# A nanobody interface on a gammaproteobacterial nucleotidyltransferase domain

The surface covered by the binder was a helical face of the target, where leucines lay among charged side chains, together with a neighbouring hydrophobic patch formed by a strand, a loop and the start of another helix. The target was a nucleotidyltransferase domain-containing protein from Gammaproteobacteria, possibly represented by just one domain, and the binder was a 116-residue nanobody (VHH). However plausible they seem, the structures and binding effects described here were all computed, and none was measured.

Target sequence: MTEALTKLAEKDLQILTLWIYGSQARGDAGCTSDWDLAVIFAEWKDDALERRLRPETLALDWQEELKLPEGQLSIVDLACCPVPLGWSVLSEGQLLVDKKPEIRMAVESRIFSIWELDYLHAQQGRA

Starting nanobody: EVKLVESGGGLVQPGGSLRLSCAASGSISSLDYMGWYRQTPGKQRDLVADISIDGTPDYGDSVKGRFTISRDNTKNTVYLQMNSLKPEDTAVYYCYGQTPLWKFYWGQGTQVTVSS

Residues were numbered sequentially along each chain, without an antibody numbering scheme. Each step modified the current lead, meaning the best design up to that point, and was compared with it.

## CDR3 and the hydrophobic surfaces

Step 1 introduced asparagine in place of Tyr96 and phenylalanine in place of Gln98, both in the binder's CDR3, and predicted recognition of the target was far poorer. Tyr96 had rested against target Leu53, and Gln98 against target Arg52. The variant could not be placed reliably on the target, so its contacts were unknown. Removing a ring from beside a leucine and adding bulk beside an arginine could each have been harmful, and the starting design remained the lead.

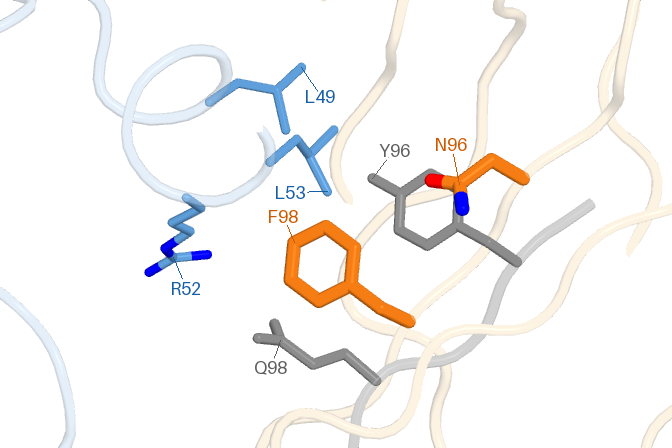
Asparagine in place of Tyr96 and phenylalanine in place of Gln98 near target Leu49, Arg52 and Leu53, with old side chains gray, new ones orange and target residues blue. Only one of the repeated predictions is pictured each time, with dashes for its possible hydrogen bonds; the discussion ignores those that don't recur across predictions.

In step 2, with leucine in place of CDR3 Trp102, modelled binding far outperformed that of the current lead. The tryptophan had spread across target Pro55, Val76, Asp77, Cys80, Cys81, Pro82 and Leu85. Leucine kept to the hydrophobic cluster of Val76, Cys81, Pro82 and Leu85, while the binder's framework Arg45, already paired with target Asp61, gained a salt bridge to target Glu64. A compact aliphatic side chain may have fitted this patch better and let the rest of the binder settle, despite touching less of the target. This variant became the current lead.

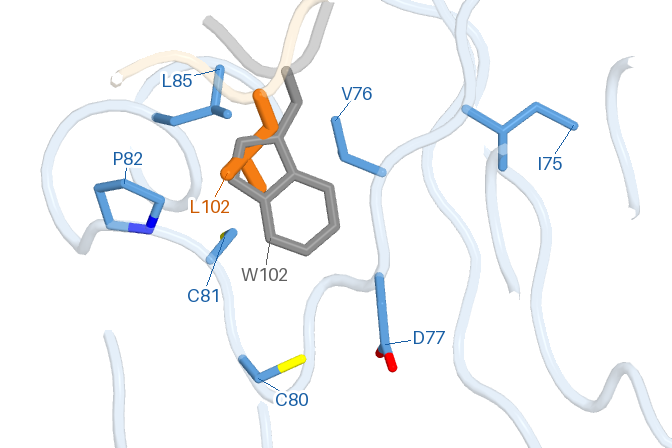
Leucine in place of Trp102, with target residues including Val76, Cys81, Pro82 and Leu85.

The predicted verdict on step 3, valine in place of Tyr96, was greatly reduced binding. Whereas tyrosine had reached target Leu53, valine made no consistent contact with the target. The binder shifted, its Arg45 lost the salt bridges to target Asp61 and Glu64, and its framework Leu47 left target Leu49. Hydrophobicity alone was apparently insufficient at position 96, and the tyrosine was retained.

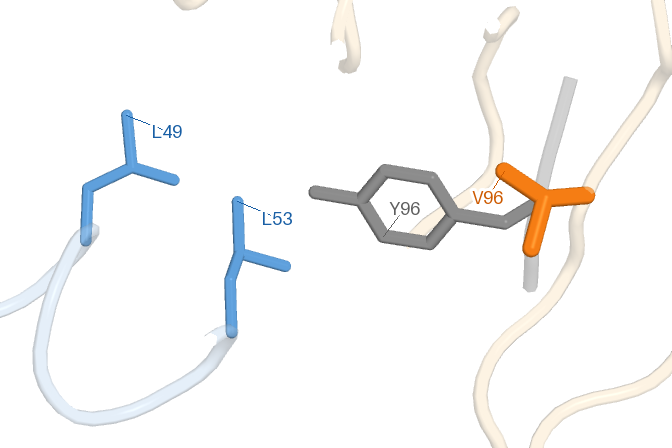
Valine in place of Tyr96, with target Leu49 and Leu53.

## CDR1 and CDR2 around target Arg52

As a result of step 4, phenylalanine in place of CDR2 Asp50, predicted affinity fell sharply. The aspartate had formed a salt bridge with target Arg52 while lying against target Leu49. No dependable binding arrangement emerged for the variant, which was set aside. A ring might have suited the leucine, but it was much larger than aspartate and offered the arginine no countercharge.

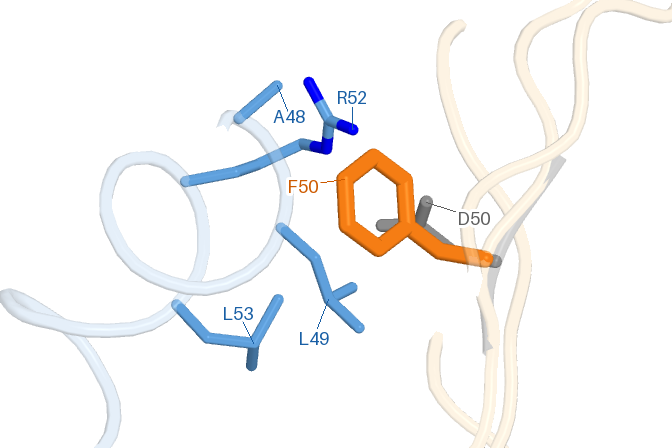
Phenylalanine in place of Asp50, laid onto the earlier design's pose, with target Ala48, Leu49, Arg52 and Leu53.

The step 5 mutant carried serine in place of CDR1 Tyr33 and glutamate in place of CDR2 Asp58, and its computed binding was greatly diminished. In the current lead, Tyr33 both lay against target Arg52 and hydrogen-bonded to it, whereas serine kept only the hydrogen bond. Glu58 gave up the aspartate's salt bridge to Arg52, touching target Leu49 instead and approaching the like charge of target Asp47. Elsewhere, binder Gln98 gained a hydrogen bond to Arg52, but the link from binder Arg45 to target Glu64 disappeared. Lost packing and charge repulsion were both possible causes, and neither mutation was kept.

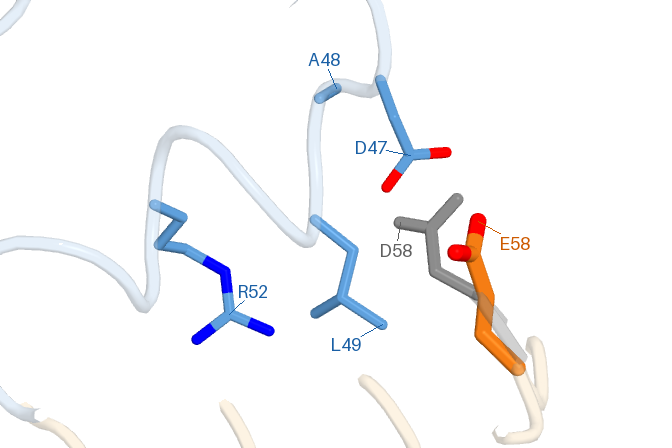
Glutamate in place of Asp58, with target Asp47, Ala48, Leu49 and Arg52.

In the step 6 variant, with asparagine in place of Tyr33 as the only mutation, recognition was predicted to be much poorer. Asparagine still touched target Arg52 but lacked the tyrosine's hydrogen bond. Binder Gln98 again bonded to that arginine, yet the salt bridges from binder Asp58 to Arg52 and from binder Arg45 to target Glu64 were lost. The broad tyrosine ring may have held the arginine in position for its other partners, which a small amide could not do. The lead was unchanged.

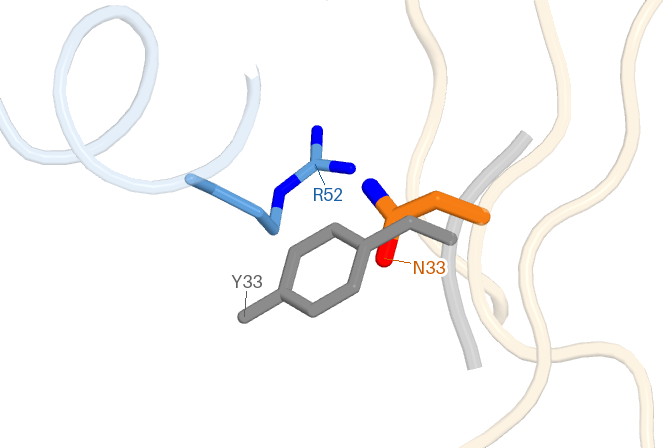
Asparagine in place of Tyr33, with target Arg52.

With arginine in place of CDR2 Tyr59 in step 7, expected binding fell far short of the current lead's. The tyrosine had only grazed target Leu49, and the variant had no reliably modelled complex. So marginal a contact did not explain the loss, although the tyrosine might have supported the nanobody's own structure. The mutation was discarded.

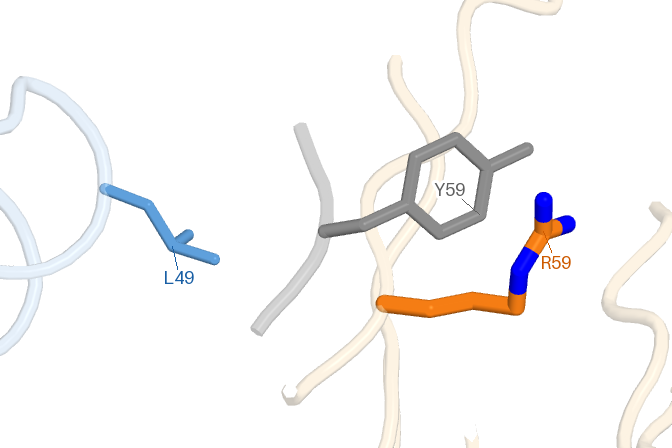
Arginine in place of Tyr59, with target Leu49.

For step 8, arginine in place of Asp50, the computed verdict was severely reduced binding. The mutation removed the carboxylate that had paired with target Arg52 and put a long, positively charged side chain at the position beside target Leu49. Repulsion and crowding were reasonable explanations, but the variant's placement was too uncertain to show either. Asp50 stayed in the lead.

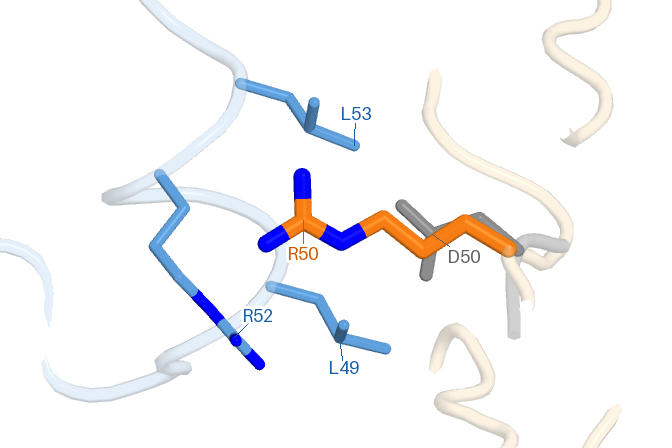
Arginine in place of Asp50, with target Leu49, Arg52 and Leu53.

## The CDR3 face and neighbouring CDR1

Following step 9, which combined phenylalanine in place of Tyr33 with methionine in place of CDR3 Leu101, predicted affinity increased. Phenylalanine stayed against target Arg52 without the tyrosine's hydrogen bond, suggesting that the ring mattered more than its hydroxyl. Leu101 had only brushed target Val76 and Leu85, whereas the longer, more flexible methionine settled against target Pro82 and Leu85. Fuller coverage of that patch may have helped, though the gain could not be assigned to either mutation alone. Both were carried forward as the current lead.

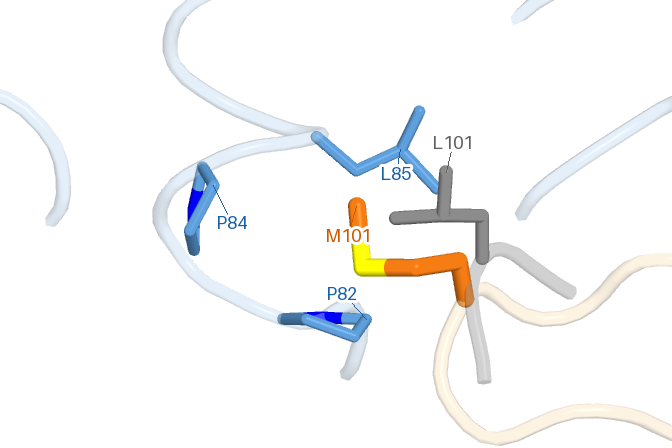
Methionine in place of Leu101, with target Pro82, Pro84 and Leu85.

The mutant in step 10 had glutamine in place of CDR3 Phe104, and its modelled binding was strongly diminished. The phenylalanine had covered target Leu53 and Glu56, and with glutamine no trustworthy complex was obtained. A flexible polar side chain was probably a poor substitute for a nonpolar ring over the leucine, even though it could in principle have bonded to the glutamate. Phe104 was retained.

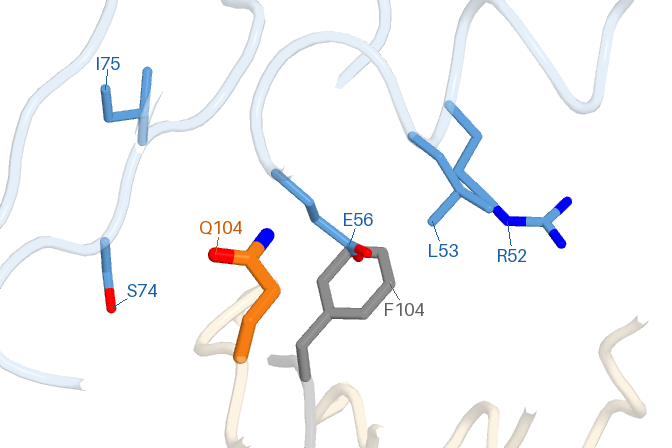
Glutamine in place of Phe104, with target residues including Arg52, Leu53 and Glu56.

In the step 11 variant, bearing histidine in place of Phe33 and phenylalanine in place of Leu102, predicted recognition was far poorer. Histidine maintained contact with target Arg52 and added a hydrogen bond to it. Phe102 still met target Cys81 and Pro82 but lost the leucine's contacts with Val76 and Leu85. The salt bridges from binder Arg45 to target Asp61 and from binder Asp58 to Arg52 also disappeared. The result fitted a preference for a nonpolar or larger ring at position 33 and an aliphatic side chain at 102, without separating the two. Neither mutation was adopted.

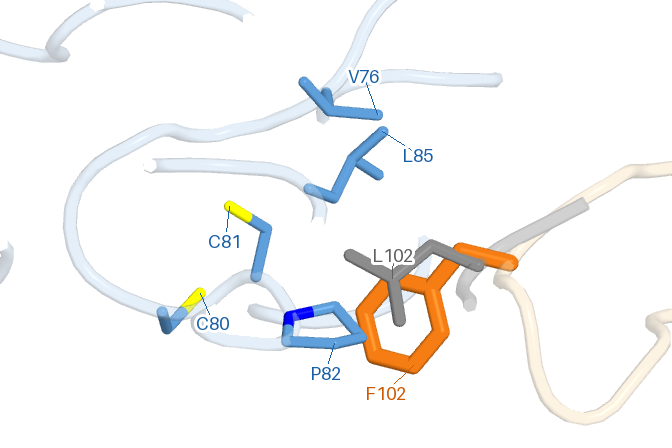
Phenylalanine in place of Leu102, with target Val76, Cys80, Cys81, Pro82 and Leu85.

Step 12 put phenylalanine in place of Tyr96, and the variant's computed binding underperformed the current lead's by a wide margin. Both rings lay against target Leu53, so the contacts did not account for the difference. The hydroxyl may have had a structural role, since every replacement tried here lacked it and every such variant fared badly. Tyr96 remained.

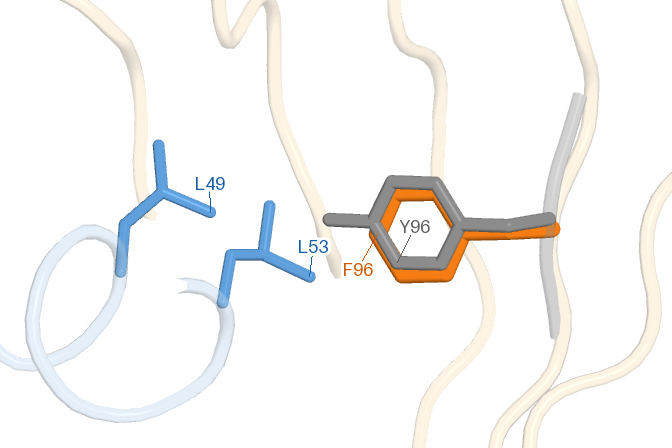
Phenylalanine in place of Tyr96, with target Leu49 and Leu53.

## The CDR2 aspartates and flanking CDR3 contacts

The predicted verdict on step 13, leucine in place of Asp58 together with aspartate in place of Met101, was essentially unchanged binding. Leu58 exchanged the salt bridge with target Arg52 for nonpolar contact with target Ala48 and Leu49. Asp101 gave up the methionine's packing on target Pro82 and Leu85, only skimming the latter, while binder Lys103 gained a salt bridge to target Asp36. Gains and losses may have cancelled, or both positions may have been fairly tolerant. The current lead was kept.

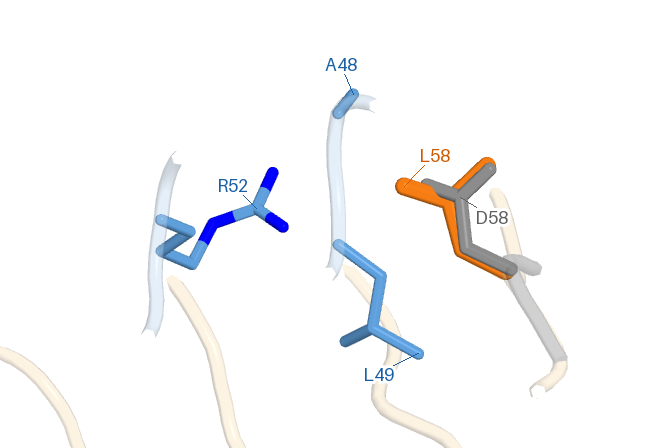
Leucine in place of Asp58, with target Ala48, Leu49 and Arg52.

As a result of step 14, tyrosine in place of Asp50 and histidine in place of Phe104, expected affinity dropped steeply. The mutations removed a countercharge for target Arg52 and put a more polar ring at the position facing target Leu53 and Glu56. The variant's position on the target was too uncertain to reveal new contacts. Either mutation might have been responsible, given the earlier single replacements at these sites, and both were dropped.

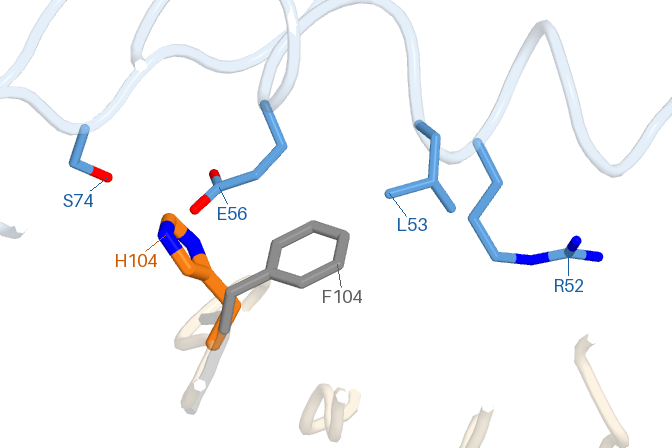
Histidine in place of Phe104, laid onto the earlier design's pose, with target Arg52, Leu53, Glu56 and Ser74.

The step 15 mutant contained methionine in place of Asp50, and its predicted binding was greatly diminished. Methionine might have preserved the contact with target Leu49, but it could not form the salt bridge to target Arg52, and no credible complex emerged. Aromatic, basic and flexible nonpolar replacements had all fared badly, which suggested a need for aspartate's charge, its small size or both. The lead did not change.

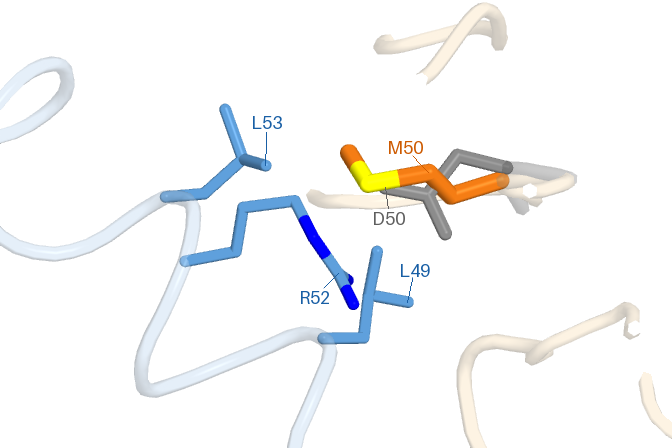
Methionine in place of Asp50, laid onto the earlier design's pose, with target Leu49, Arg52 and Leu53.

## The assembled interface

The best design overall came from step 9. It carried phenylalanine in place of Tyr33, methionine in place of Leu101 and leucine in place of Trp102. Its interface was modelled with confidence, and it was predicted to bind far better than the starting nanobody.

Final nanobody: EVKLVESGGGLVQPGGSLRLSCAASGSISSLDFMGWYRQTPGKQRDLVADISIDGTPDYGDSVKGRFTISRDNTKNTVYLQMNSLKPEDTAVYYCYGQTPMLKFYWGQGTQVTVSS

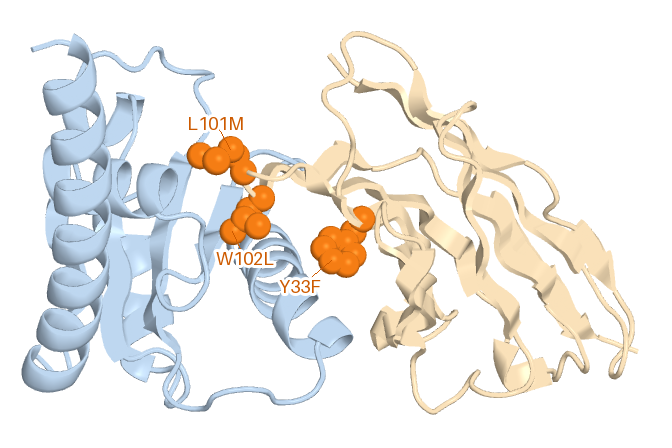
The whole final complex, with the target pale blue, the binder pale orange and side chains that differ from the start shown as orange spheres.

## What the target wanted from a binder

The predictions favoured surrounding target Arg52 with a short acidic side chain at binder position 50 and a phenylalanine or tyrosine ring at 33, supported by Gln98 and Asp58. Over target Leu53 they favoured tyrosine specifically at binder position 96 and phenylalanine at 104. On the patch formed by target Val76, Cys81, Pro82 and Leu85, leucine at binder position 102 was clearly preferred to tryptophan. Methionine at 101 accompanied it in the best design, although positions 58 and 101 tolerated a joint change of chemistry.

The binder's framework supplied further contacts that no mutation tested directly. Arg45 paired with target Asp61 and Glu64, Leu47 lay against target Leu49, Glu50 and Leu53, and Trp106 hydrogen-bonded to target Glu56.

The predictions argued against larger, non-acidic side chains at binder position 50, smaller polar ones at 33, polar ones at 104, arginine at 59 and each replacement tried for Tyr96. Less certainly, they discouraged phenylalanine at 102 and a glutamate at 58 that approached target Asp47. Overall, they favoured well-fitted nonpolar side chains and preserved charge pairing over simply touching more of the target.